Designing a minibinder for a Bacillaceae competence protein

The starting design is an 83-residue minibinder with three helices, set against a competence protein from Bacillaceae.

Target sequence: MGVVVNSPIYVITPQTKAILQKNSAYYRSRVLEIGRERSSIYRPEHILNHNCTINGATLSGRRAAVKHILKACSKLPIPVIPCKDVYMLPTASIKSRDCVWLSYYHVHYYEQRDNKTYVAFRDGSGLYVNASENAVDMQFKKASQVIAQMKRPTFQNVIG

Starting binder: NEKEEKKMFEKEVAARLKNLREALKKAGGNKELRKALIDLIKAVLAVKKKAEKGEKDEEEENDPWDKLPYVFHRVQTVLAALQ

The binder's first helix lies against the target's Y26 and Y27, while its third runs past the target's I41, Y42 and H46 to the N-terminal valines V3 and V5. An acidic binder loop between the second and third helices meets the target's R28 and R43.

All structures and effects here are computed predictions about the interface, not measurements. Each candidate mutates the working design, the best binder so far, and is compared with it.

1. Problem: What does G54I do in the loop after the second helix? Solution: Predicted binding is sharply reduced. The glycine only grazes the target's A25, and with isoleucine there is no reliable model of the complex. A branched side chain may crowd the target or restrict a turn that needs glycine's flexibility. G54 stays.

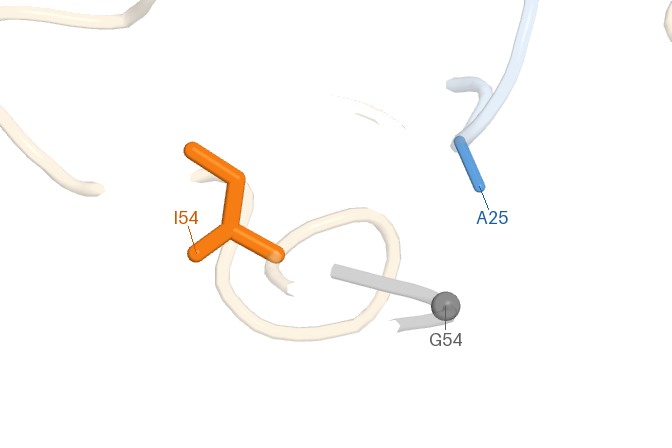
G54I near the target's A25, laid onto the earlier pose, with the old residue gray, the new one orange and the target blue. Each close-up shows one of several predicted models, with close polar atoms joined by dashes; a bond that most other predictions lack is treated as absent in the text.

2. Problem: How does F72Q fare in the third helix? Solution: It improves predicted binding. Phenylalanine packs against the target's V5 and S7, whereas glutamine brushes V5 through P8, plus Y42. The binder's Q76 gains a hydrogen bond to the target's V5 backbone, although binder N19 stops packing on target N6. A slimmer, polar side chain may suit this loop's exposed backbone better than an aromatic ring. F72Q joins the working design.

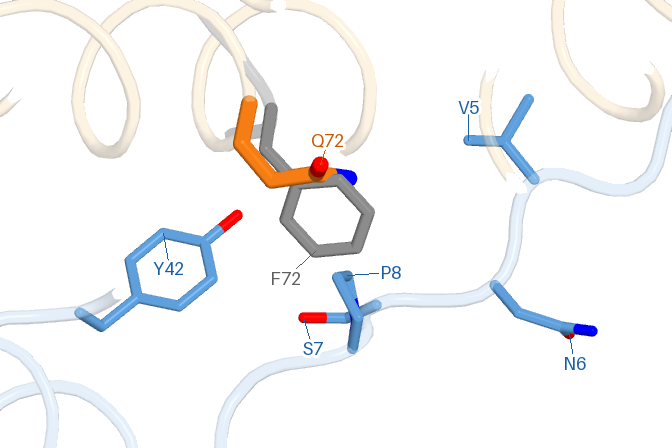
F72Q with the target's V5, N6, S7, P8 and Y42.

3. Problem: What happens with K56T in the acidic loop? Solution: Predicted binding is essentially unchanged. Threonine rests against the target's N23 and S24 just as lysine does, suggesting that this contact needs neither length nor positive charge. The working design keeps K56.

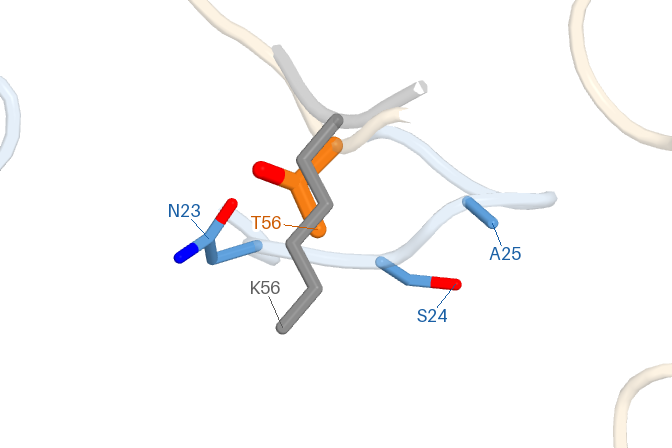
K56T with the target's N23, S24 and A25.

4. Problem: What comes of L33V in the second helix? Solution: Predicted binding holds level. Leucine packs against the target's V3, while the shorter valine makes no lasting contact. That hydrophobic touch apparently contributes little, and the mutation is not kept.

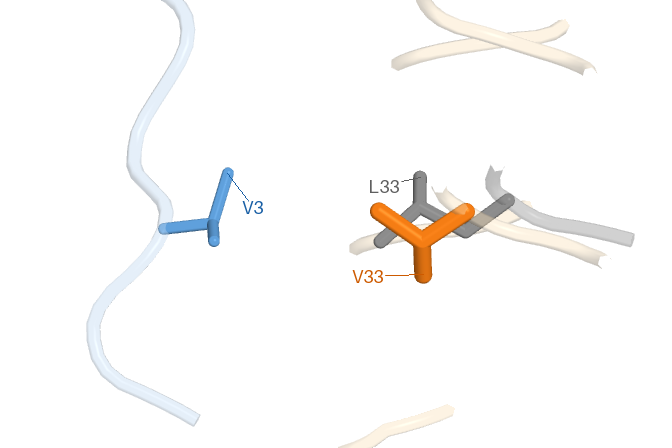
L33V with the target's V3.

5. Problem: How does the binder respond to A27Q, late in the first helix? Solution: Predicted binding drops steeply. Alanine just reaches the target's V3, and the glutamine version cannot be placed on the target with confidence. There may be too little room for a longer, polar side chain, though the contacts do not establish that. A27 remains.

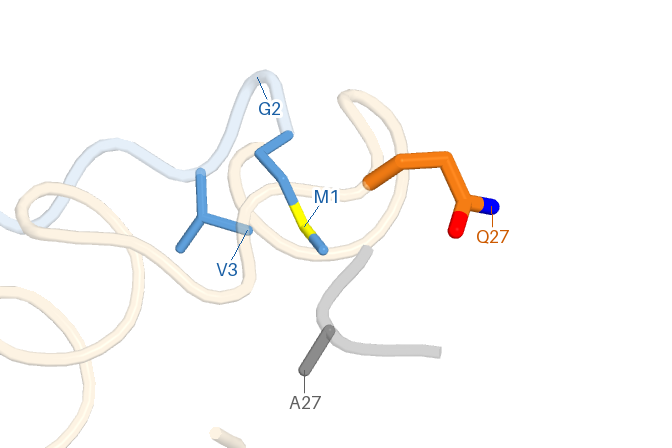
A27Q laid onto the earlier pose, with the target's M1, G2 and V3.

6. Problem: What is the effect of D57E in the acidic loop? Solution: There is no real change in predicted binding. Aspartate forms salt bridges with the target's R28 and R43. The longer glutamate pairs with R43 and R97 instead, still packing on R28, whose salt bridge passes to the binder's D63. Binder W65 also gains a hydrogen bond to the target's Y26 backbone, while binder L20 loses target V5. These exchanges seem to balance, and D57 is retained.

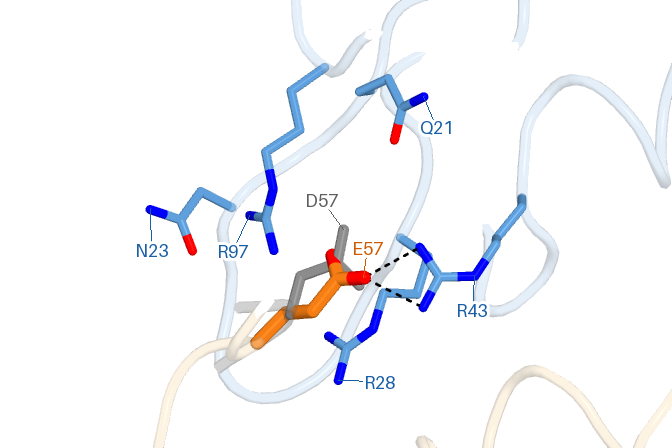
D57E with the target's Q21, N23, R28, R43 and R97.

7. Problem: What do N19Q in the first helix and E59K in the acidic loop do together? Solution: Predicted binding is improved. Neither old residue holds a steady contact in the working design. Now Q19 lightly touches the target's V4, V5 and N6, while K59 packs on the target's R97 and hydrogen-bonds to its K95 backbone. The binder's R16 switches its hydrogen bond from target Y42 to the N6 backbone, and binder D63 gains a salt bridge with target R28. Longer side chains may help by extending the interface, but neither mutation can be credited alone. Both are carried forward.

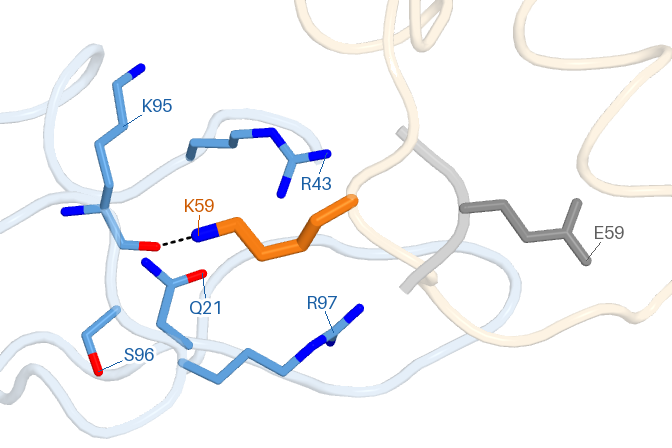
E59K, with the old binder laid onto the new pose, beside the target's Q21, R43, K95, S96 and R97.

8. Problem: Where does the pair Q19H and D57N lead? Solution: Predicted binding stays about the same. Histidine makes closer contact than glutamine, packing on the target's V5 and hydrogen-bonding to its N6 backbone. Neutral asparagine keeps aspartate's backbone hydrogen bonds but gives up salt bridges to the target's R28, R43 and R97. A gain may offset a loss, or both may matter little. Neither mutation is adopted.

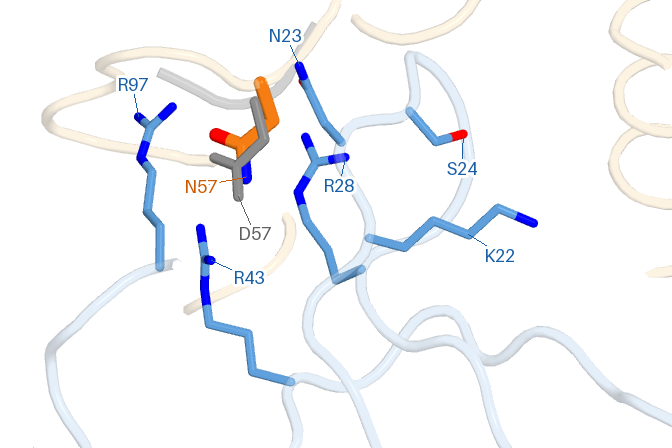
D57N with the target's K22, N23, S24, R28, R43 and R97.

9. Problem: What about L33M together with D57V? Solution: Predicted binding is effectively unchanged. Methionine only skims the target's V3, where leucine packs. Valine at 57 loses the salt bridges and backbone hydrogen bonds, leaving faint contact with the target's N23, S24 and R28. With the previous candidate, this suggests that the charge at 57 is dispensable, perhaps because other acidic residues lie nearby. The working design stands.

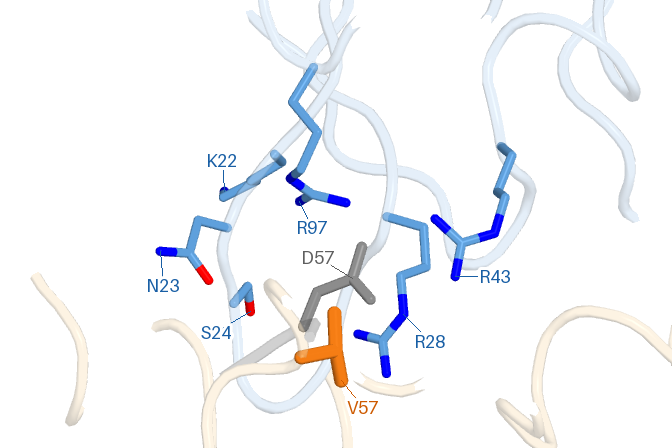
D57V with the target's K22, N23, S24, R28, R43 and R97.

10. Problem: What follows from P69A in the third helix? Solution: Predicted binding improves. Alanine packs on the target's Y42 and H46, as proline does, but it also supplies a backbone NH and may let the helix settle differently. The binder's E12 gains packing on target I41, and binder K59 trades its hydrogen bond to target K95 for packing on R43 and a salt bridge with E45. Binder D63 loses its salt bridge to target R28. The benefit plausibly comes from this wider adjustment, and P69A enters the working design.

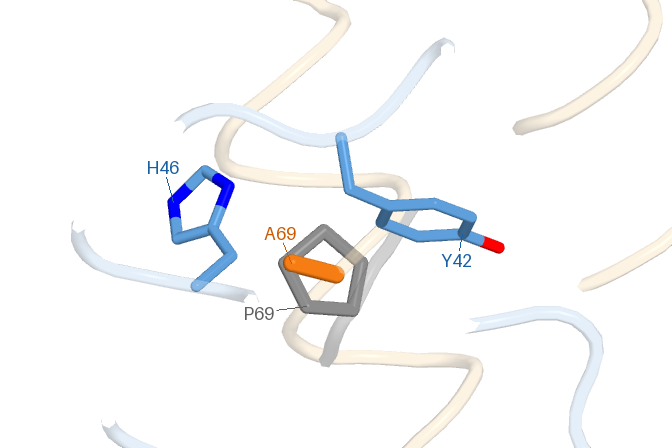
P69A with the target's Y42 and H46.

11. Problem: How does N30H play out between the first two helices? Solution: Predicted binding is greatly reduced. Asparagine has no steady contact with the target, yet the histidine version yields no dependable binding arrangement. The contacts do not explain this, although asparagine often stabilizes turns and might support the binder's fold here. N30 is kept.

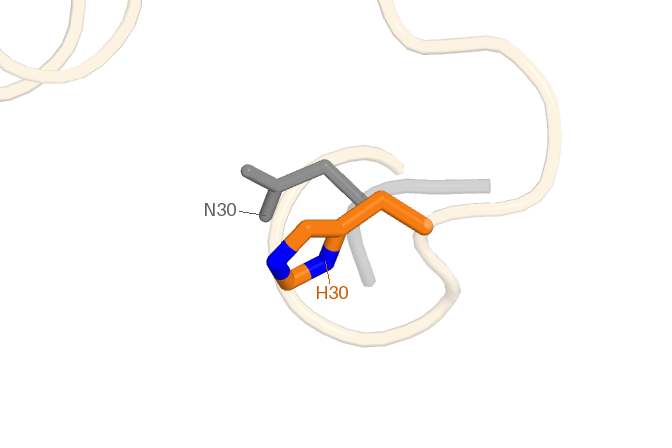
N30H laid onto the earlier pose, with no target residue close enough to draw.

12. Problem: What does R16D do in the middle of the first helix? Solution: It cuts predicted binding severely. Arginine hydrogen-bonds to the target's N6 backbone and packs on P8, whereas aspartate leaves the complex without a trustworthy model. Short and negatively charged, aspartate probably cannot replace arginine's reach or its ability to donate hydrogen bonds. R16 stays.

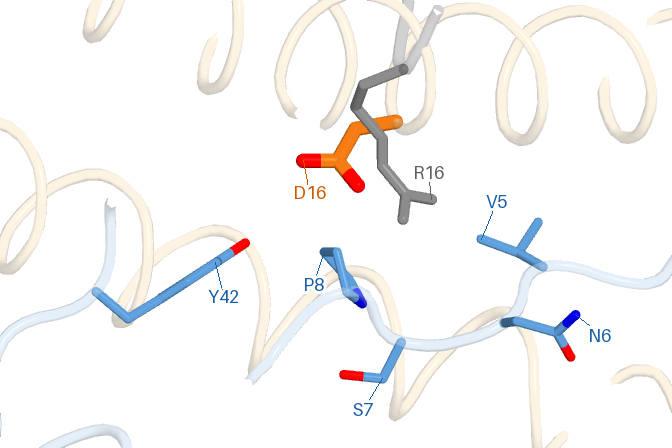
R16D laid onto the earlier pose, with the target's V5, N6, S7, P8 and Y42.

13. Problem: How does E58K fare in the acidic loop? Solution: Predicted binding barely moves. Glutamate has no lasting target contact, and the lysine version adds a backbone hydrogen bond to the target's R97. At the target's R43, a salt bridge from binder D66 appears as packing from binder W65 disappears. Side-chain charge seems unimportant at 58, and the mutation is set aside.

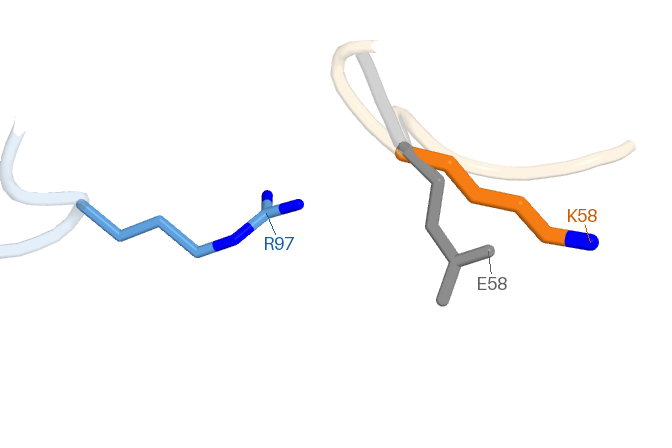
E58K with the target's R97.

14. Problem: What is the result of V13I in the first helix? Solution: Predicted binding remains much as it is. Neither residue steadily touches the target. The binder's E12 loses its contacts with target Y27 and I41, and the same exchange between binder D66 and W65 occurs at target R43. The extra carbon seems to be tolerated without helping, so V13 remains.

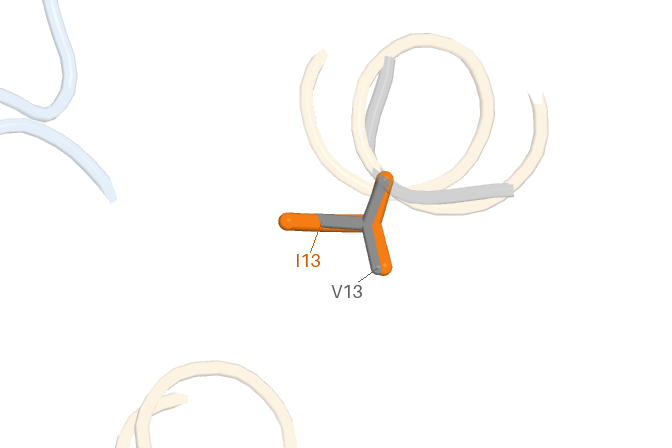
V13I, with no target residue near enough to draw.

15. Problem: What happens when M8D in the first helix accompanies E58K? Solution: Predicted binding is about unchanged. Aspartate, like methionine, merely brushes the target's Y27, and position 58 makes no steady contact with either side chain. Binder D66 gains a salt bridge to target R43, while binder K59 stops packing there and binder E12 loses its hydrogen bond to target Y27. Both mutated positions appear peripheral, and neither change is kept.

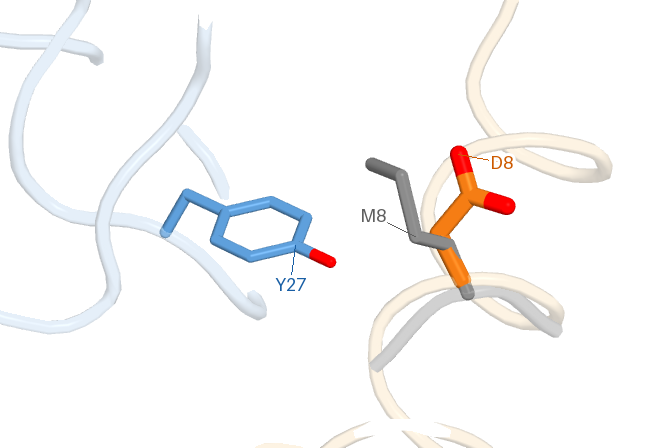
M8D with the target's Y27.

The best design is candidate 10, carrying N19Q, E59K, P69A and F72Q. Its predicted binding is greatly improved over the start, and its interface is modelled with confidence.

Final binder: NEKEEKKMFEKEVAARLKQLREALKKAGGNKELRKALIDLIKAVLAVKKKAEKGEKDEKEENDPWDKLAYVQHRVQTVLAALQ

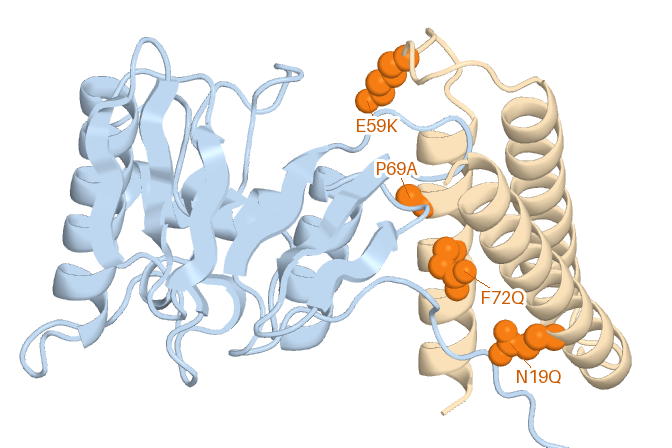
The final complex, with the target pale blue, the binder pale orange and the side chains that differ from the start as orange spheres.

Along the target's N-terminal loop, the predictions favor polar partners backed by hydrophobic packing. Binder R16 and Q76 hydrogen-bond to the backbone of target N6 and V5, binder Q72 settles against target P8 and I9, and binder V75 and L79 cover target V5. Around the target's Y26, Y27, I41 and Y42, the model relies on the binder's aromatic F9 and W65 and aliphatic L68, though none is tested by mutation. Alanine is favored over proline at binder position 69, facing target Y42 and H46.

The target's R28 and R43 meet the binder's acidic D57 and D63, but the charge at 57 appears optional. Binder K59, favored together with Q19, reaches the target's E45. The predictions advise against aspartate at binder position 16, a return to phenylalanine at 72, and the bulkier replacements tried at A27, N30 and G54, where small residues appear to matter despite making little or no contact with the target.